Biochemist: A methionine sits on a helix of this target, with arginines and a lysine close by, so the site offers a greasy side chain amid positive charge. The target is a phage replication protein from Pseudomonas, possibly just one domain, and the design is a 65-residue minibinder.

Target: MARARNIKPGFFKNEMLAELAAFDRLLFIGLWCLADREGRIEDRPKRIKMELFPCDDYQVEQGLTALEKAGFIERFAVAGWAVIEVLNFTKHQNPHGTEKDGALPDRHGELTVHERKKNGYVTGSKRKVHVNPLVDKVNPPMENALIHRFTDSPIPDS

Starting binder: GPPPRDPDDFDDLSEEEFREYQRALEAGGLDELERYLAEVQPDWSPSDIRVMAYYIRVRARRAAQ

Folding the sequences together gives this model.
């Protein structure tokens, strides 16, 4: 499901972020909304551009490069996936306990699977499961696509 | 048949393709456009279809200005 994410006041006073271009900072916020609960997004810059900046001439690839150079994201390819990972995502965001597990692997090719109670809430325990590219890549969507929320919901959910 | 189109290939959409999708949008809104995209691009995921449909709507709106 698409997710609302928190913007804490310290975001605006982070010296490394403050020196980035305004659109690069907006890109970073947008990536949080696209990210699964582990902070992973599929590395599809043209898709990200349409999801976040449909009417702007903004060069998302240049913004991703700037964010990576500044140490806020990592970009990697593994087992046929191209992945962006937001560093320290789980330290700064508190994903809802019922948010589904992401479909994107870490840099070692492993999915994160949360242990869950009967009510669907995470217990706090998690394990790694190695991806199988032939099975797991059949539907590699952006799990929290922002456009899906705006076009299908009669009342926007934050 | 023709090879599958890359769902991220927004910039290379020909004028003929755009008009085809625009006609579907005019005939039945996003629902009809998404149905049509699913028909002509059977290998696209549901999210690929939604993002392309949104792009077509934005482009059509701007072309009318």
């Amino acid at each position: 499901m698409a997710r609302a994410r928190n913007i804490k006041p310290g975001f605006f006073k982070n010296e490394m972020l403050a020196e980035l271009a305004a659109f690069d900072r907006l890109l970073f916020i947008g990536l949080w909304c696209l990210a699964d609960r582990e902070g992973r997004i599929e590395d599809r810059p043209k898709r990200i551009k349409m999801e976040l900046f449909p009417c702007d001439d903004y060069q998302v690839e240049q913004g991703l490069t700037a964010l990576e150079k500044a140490g806020f994201i990592e970009r990697f390819a593994v087992a046929g996936w191209a992945v962006i990972e937001v560093l320290n995502f789980t330290k700064h965001q508190n994903p809802h306990g019922t948010e589904k597990d992401g479909a994107l692997p870490d840099r070692h090719g492993e999915l994160t699977v949360h242990e869950r109670k009967k009510n669907g809430y995470v217990t706090g325990s998690k394990r790694k499961v190695h991806v199988n590219p032939l099975v797991d890549k059949v539907n590699p969507p952006m799990e929290n696509a922002l456009i899906h929320r705006f076009t299908d919901s009669p009342i926007p959910d934050s | 048949g023709p090879p599958p189109r890359d769902p991220d290939d927004f910039d290379d959409l020909s004028e003929e393709e755009f008009r085809e999708y625009q006609r579907a949008l005019e005939a039945g809104g996003l629902d009809e456009l998404e149905r049509y995209l699913a028909e002509v691009q059977p290998d696209w995921s549901p999210s690929d279809i939604r993002v392309m449909a949104y792009y077509i709507r934005v482009r059509a709106r701007r072309a009318a200005q």

How do they meet?

Structural biologist: The structures and changes in binding all come from computation, and none is a measurement. That methionine is target M50, covered by binder F10, in a loop, and by V51 and Y55 on helix 3. Binder D8 forms a salt bridge with target R44, D48 bridges to R44 and R47, and S47 hydrogen-bonds to R47. Binder Y54 rests on target P54 and I147.

Biochemist: Call the best design so far the template. What does the opening round, D48Q/R62E on helix 3, do to it?

Structural biologist: The modelled interface deteriorates sharply. Binder D48 pairs with two arginines, whereas R62 only grazes target P54 and C55. The variant has no reliable placement, so its contacts are unknown. Losing the carboxylate is a plausible cause, though the charge reversal at 62 could contribute.

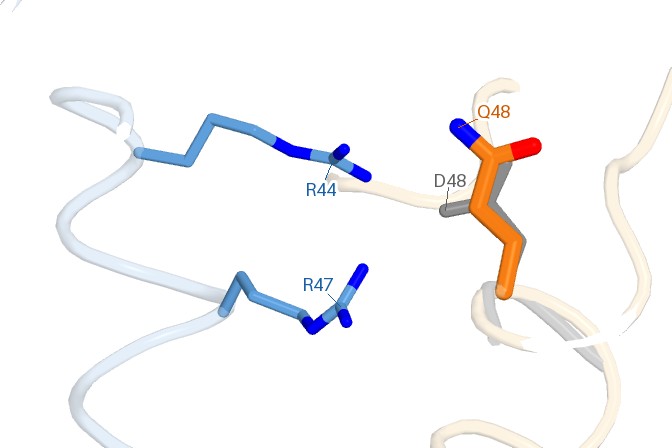
D48Q beside target R44 and R47, with the variant laid onto the earlier pose, the old side chain gray, the new one orange and target residues blue. The close-ups each come from a single predicted structure, whose polar contacts are dashed; the discussion ignores those that don't recur across predictions.

Biochemist: And R50Q/M52F, on the same helix?

Structural biologist: That pair comes out ahead in the prediction and becomes the template. Binder R50 only brushes target I147, and Q50, M52 and F52 have no lasting target contacts here. Elsewhere, binder S47 gains a hydrogen bond to target E143. The effect may be indirect, and neither mutation can be credited alone.

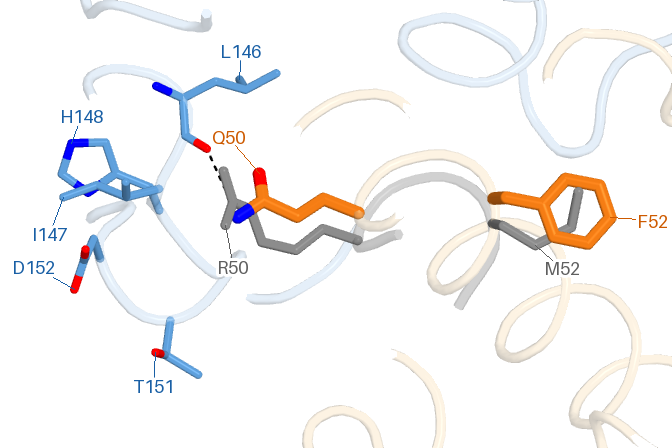
R50Q/M52F with target L146, I147, H148, T151 and D152.

Biochemist: What about Y55F/R57K, also on helix 3?

Structural biologist: The prediction is essentially unchanged, so the template stays. Binder F55 lies against target M50 as the tyrosine does, suggesting that the ring matters more than its hydroxyl. R57 has no regular partner and K57 just reaches target T151. A hydrogen bond from binder S45 to target E143 disappears.

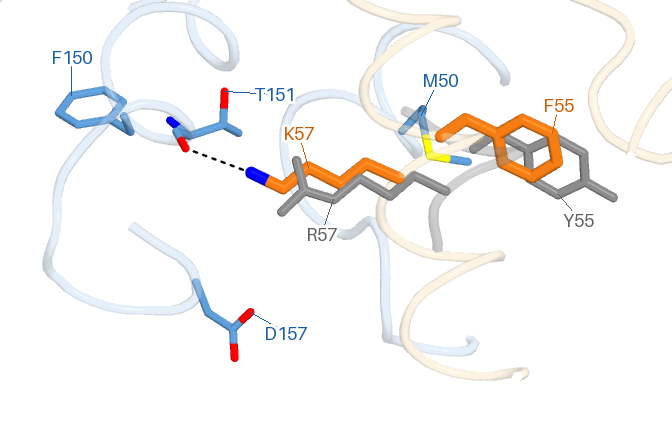
Y55F/R57K with target M50, F150, T151 and D157.

Biochemist: In the loop, what happens with D8F?

Structural biologist: The modelled interaction gets stronger, and F8 is carried forward. The aspartate's packing and salt bridge with target R44 give way to a ring lying on R47 and M50. The binder shifts, its D6 takes over the pairing with R44, and its P4 settles on target G80. Binder F10 loses its packing on K46 and M50, and the S45 hydrogen bond goes. The likely benefit is that the ring covers methionine and the hydrocarbon part of arginine while a neighbour supplies the charge.

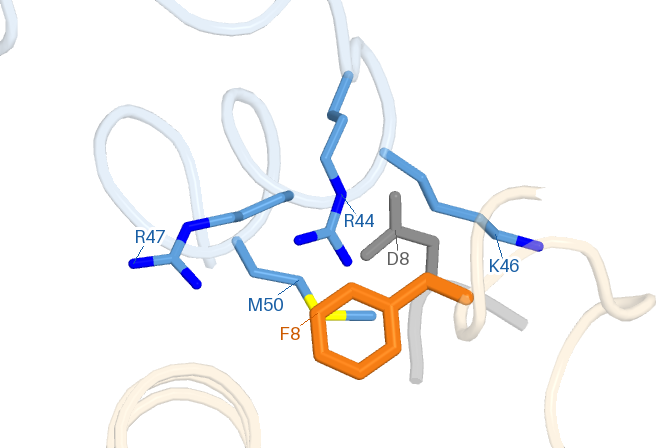
D8F with target R44, K46, R47 and M50.

Biochemist: How does D48W/R59F fare on helix 3?

Structural biologist: It is far inferior by the score and is discarded. Tryptophan cannot reproduce the salt bridges to target R44 and R47, and R59 has only a glancing contact with P54 to lose. No trustworthy pose emerges. Both variants lacking D48 behave this way, which points to that aspartate, although each carries a second mutation.

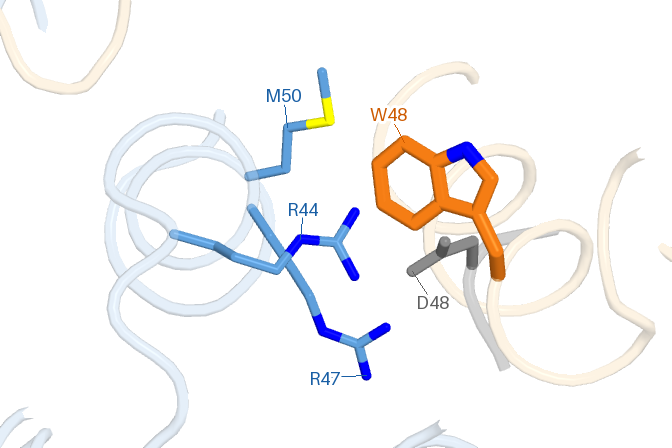
D48W with target R44, R47 and M50, the variant laid onto the earlier pose.

Biochemist: And R57S by itself?

Structural biologist: It is expected to be a much weaker binder, and R57 stays. Neither side chain holds a target contact, so there is no direct explanation. The pose moves, separating binder P4 from target G80 and ending D6's packing on R44. Binder F10 loses a backbone hydrogen bond to K46 while regaining M50. Since lysine is tolerated alongside Y55F, perhaps this position needs a long, positive residue that favors a helix.

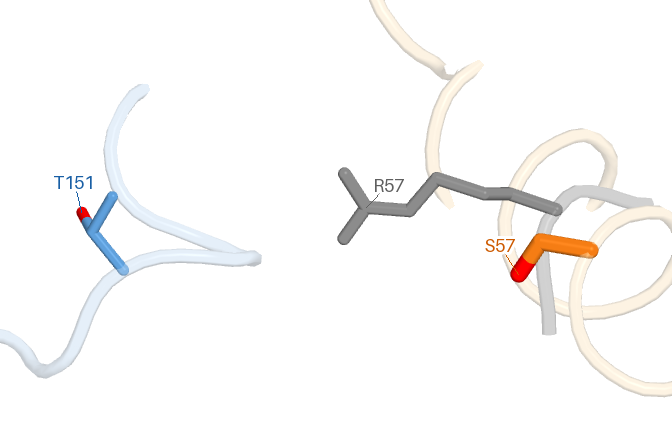
R57S with target T151.

Biochemist: What does P3I do, near the start of the loop?

Structural biologist: It comes out level in the prediction and is not adopted. Binder P3 lies on target A77 and A82, both in strands, while I3 touches only A77 in a shifted pose. Either nonpolar residue seems adequate in this setting.

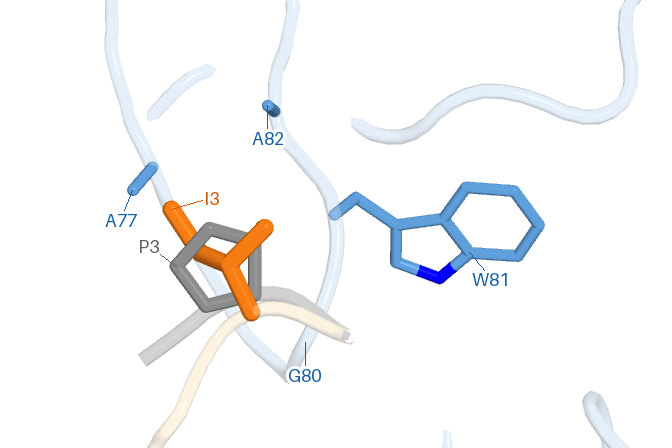
P3I with target A77, G80, W81 and A82.

Biochemist: And P7A, further along that loop?

Structural biologist: The modelled interaction gets much weaker, so proline is retained. Both residues merely skim target R44, but the binder repositions and its F10 picks up M50. Those contacts do not account for the drop. Proline restricts the backbone, and may hold its neighbours D6 and F8 in a useful arrangement.

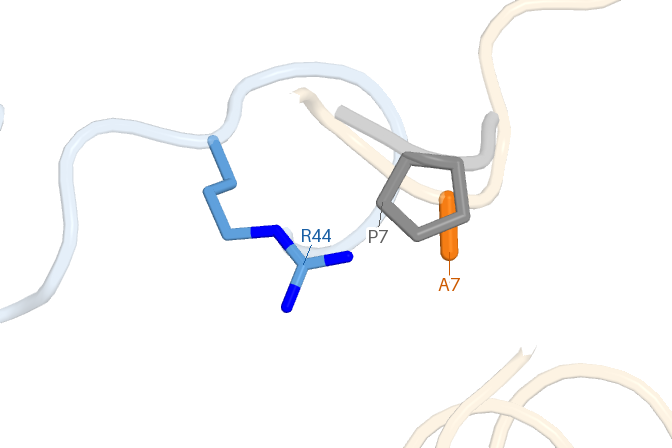
P7A with target R44.

Biochemist: Back on helix 3, what comes of V58I?

Structural biologist: It falls far behind in the prediction and is dropped. Binder V58 nestles against target P54 and C55, whereas isoleucine keeps only P54. The pose shifts with the same loop changes seen for R57S, at binder P4, D6 and F10. I infer that this spot has little room for an extra carbon.

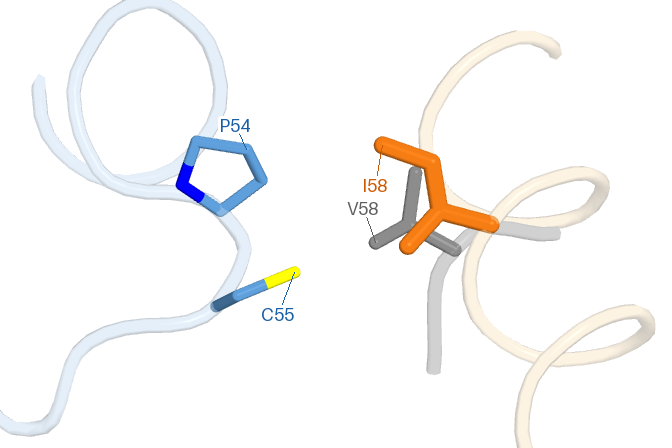
V58I with target P54 and C55.

Biochemist: One helical turn earlier, what about Y54W?

Structural biologist: The modelled interface improves, and W54 joins the template. By this stage the binder's tyrosine packs only on target P54, while tryptophan spans E51, P54 and I147. The broader ring probably covers enough extra surface to outweigh binder V58 losing target C55.

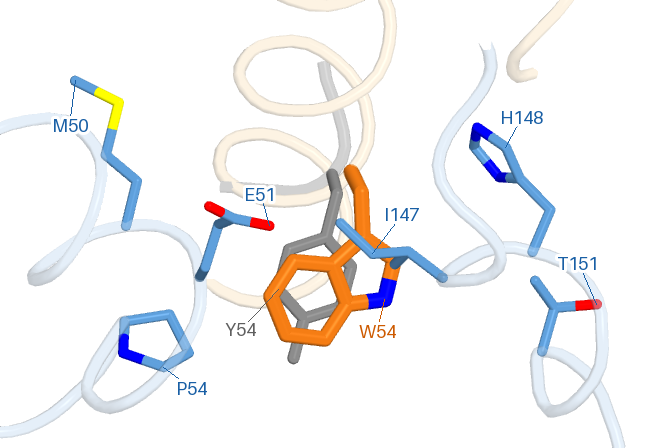
Y54W with target M50, E51, P54, I147, H148 and T151.

Biochemist: And W54L at that same position?

Structural biologist: That is expected to be a far weaker binder, so tryptophan remains. Leucine gives up target E51, P54 and I147 and meets F150 in a displaced pose. Taken with the tyrosine, this suggests that the patch suits a wide, flat ring, and that being hydrophobic is not enough.

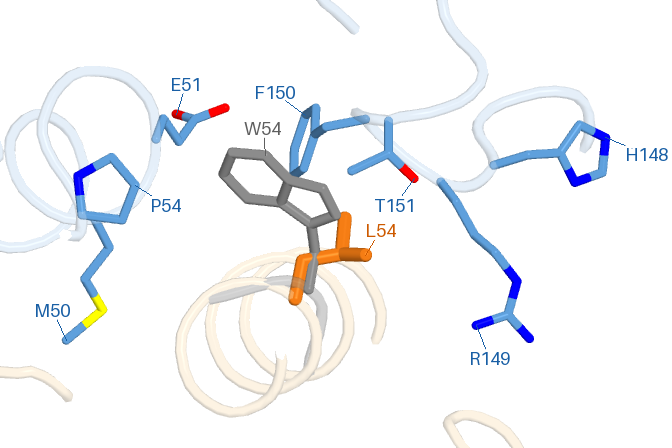
W54L with target M50, E51, P54, H148, R149, F150 and T151.

Biochemist: What does the round combining P3I/R62H give?

Structural biologist: It is superior by the score, and both mutations are kept. In this template binder P3 hardly reaches target G80, whereas I3 lies across A77, W81 and A82. H62 rests on target C55, as R62 does. The added nonpolar packing is an appealing explanation, but P3I alone makes no difference on the earlier template, so histidine or the changed surroundings may matter too.

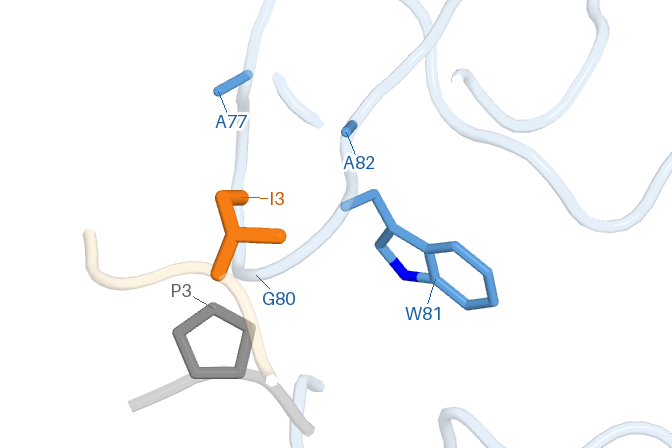
P3I with target A77, G80, W81 and A82.

Biochemist: How about P4V/F8N, both in the loop?

Structural biologist: The modelled interaction gets weaker, and the template stands. V4 lacks the proline's contact with target G80. N8 packs on and hydrogen-bonds to R44, leaving the R47 and M50 surface that phenylalanine covers. Binder V51 gains M50, but I3 loses all three strand contacts. The new polar contact apparently cannot repay the lost packing, though the two mutations cannot be separated.

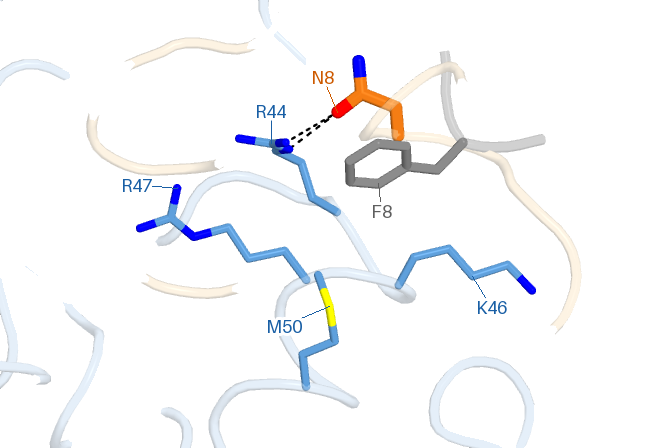
F8N with target R44, K46, R47 and M50.

Biochemist: And I3P/P7A?

Structural biologist: The modelled interface deteriorates badly, so neither is taken up. The restored P3 has no stable contact in place of target A77, W81 and A82. A7, like proline, only grazes R44, and the pose shifts. P7A is already very costly alone, so this round does not tell us what I3 is worth.

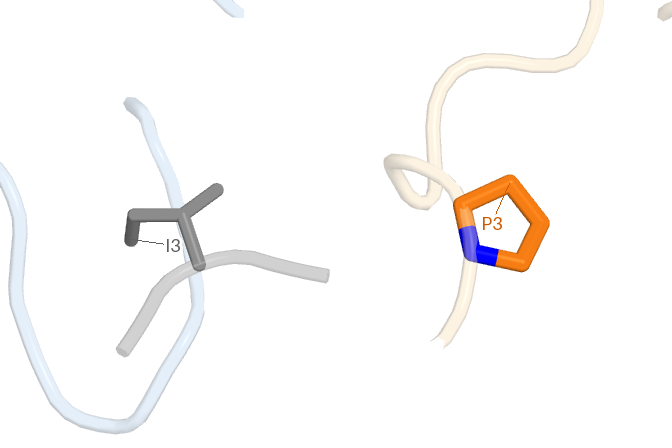
I3P, with the old binder laid onto the new pose and no target residue close enough to draw.

Biochemist: What about E39Q, on helix 2?

Structural biologist: By the score it is about even, and E39 stays. Neither residue engages the target, which fits a charge that contributes little to the interface.

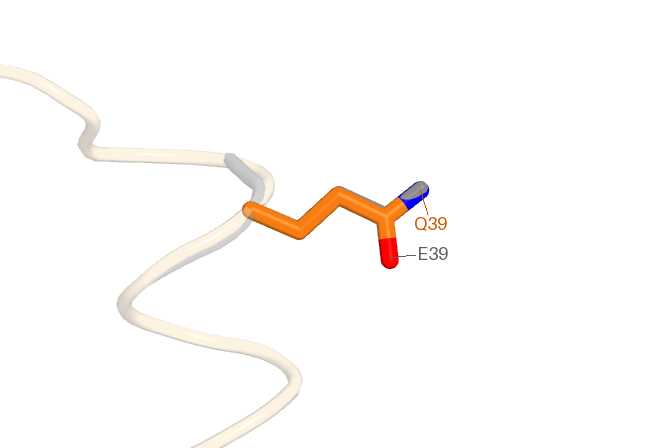
E39Q, with the old binder laid onto the new pose and no target residue near enough to show.

Biochemist: Returning to the loop, what does F8W do?

Structural biologist: It comes out far behind in the prediction, leaving F8 in place. Tryptophan abandons target R47 and M50 for R44 and K46, with a backbone hydrogen bond to K46. Binder I3 loses A77, and D6 loses its packing on R44. The larger ring seems not to fit where phenylalanine sits, and rearranges the loop.

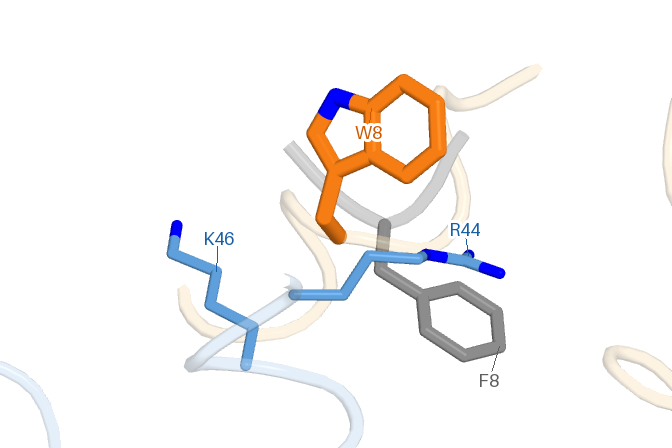
F8W with target R44 and K46, the old binder laid onto the new pose.

Biochemist: And F8Y?

Structural biologist: The modelled interaction gets much weaker here too, and the mutation is rejected. Tyrosine keeps the packing on target R47 and M50, yet binder I3 comes away from A77 and W81. The local contacts do not explain so large a loss. Possibly accommodating the hydroxyl nudges the loop off the strands.

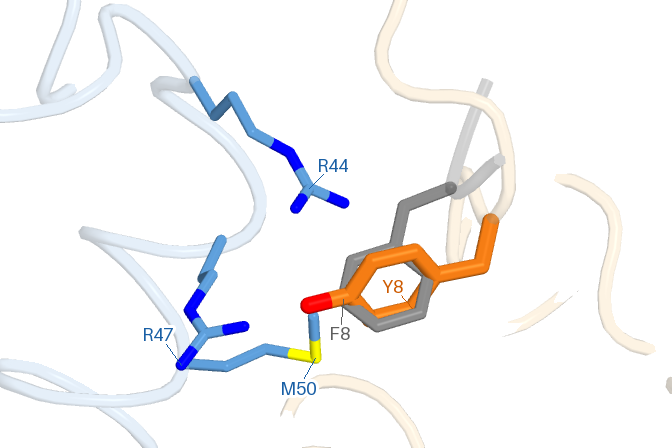
F8Y with target R44, R47 and M50, the old binder laid onto the new pose.

Biochemist: What happens with E26A, on helix 1?

Structural biologist: The modelled interaction holds steady, and the template is unchanged. Neither glutamate nor alanine makes a persistent target contact, so little appears to depend on this side chain.

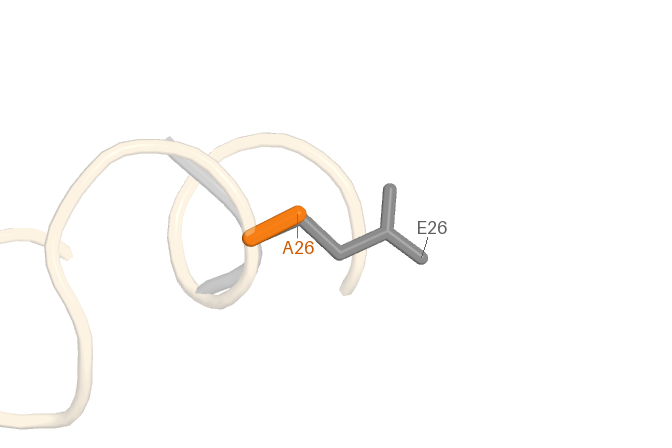
E26A, with the old binder laid onto the new pose and no target residue within drawing range.

Biochemist: Which design is best overall?

Structural biologist: The one carrying P3I/D8F/R50Q/M52F/Y54W/R62H. It is expected to be a far stronger binder than the start, and its interface is predicted with confidence.

Final binder: GPIPRDPFDFDDLSEEEFREYQRALEAGGLDELERYLAEVQPDWSPSDIQVFAWYIRVRARHAAQ

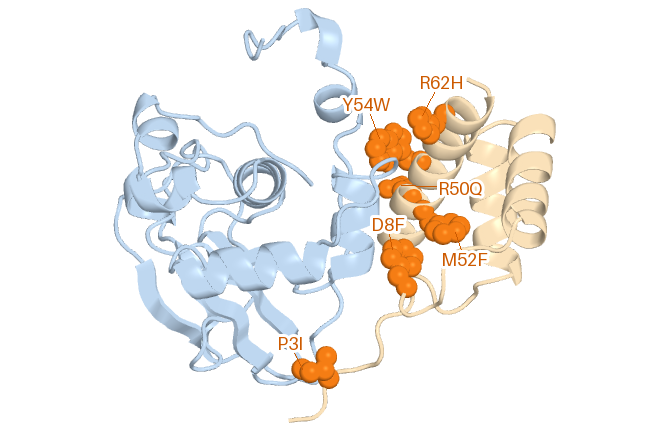
The whole final complex, with the target pale blue, the binder pale orange and side chains that differ from the start as orange spheres.

Biochemist: So what does this target want from a binder?

Structural biologist: The predictions favor aromatic cover for target M50, with acids meeting the surrounding positive charges. In the final model, binder F8, F10, F52 and Y55 gather on that methionine. Binder D48 pairs with target R44 and R47, D6 with R44, and D9 with K46, while S47 hydrogen-bonds to R47.

Along helix 3, they favor compact valines at 51 and 58 and a broad tryptophan at 54, which together cover target R47, E51 and P54, with H62 on C55. In the binder's loop, nonpolar I3 and P4 lie on the target's 77 to 82 segment, and P7 probably maintains the shape.

Size appears to matter as much as chemistry. The predictions argue against tyrosine or tryptophan at binder position 8, leucine at 54 and isoleucine at 58, and, less cleanly, against removing the acid at 48. They also disfavor alanine at 7 and serine at 57, even though those positions have almost no contact with the target.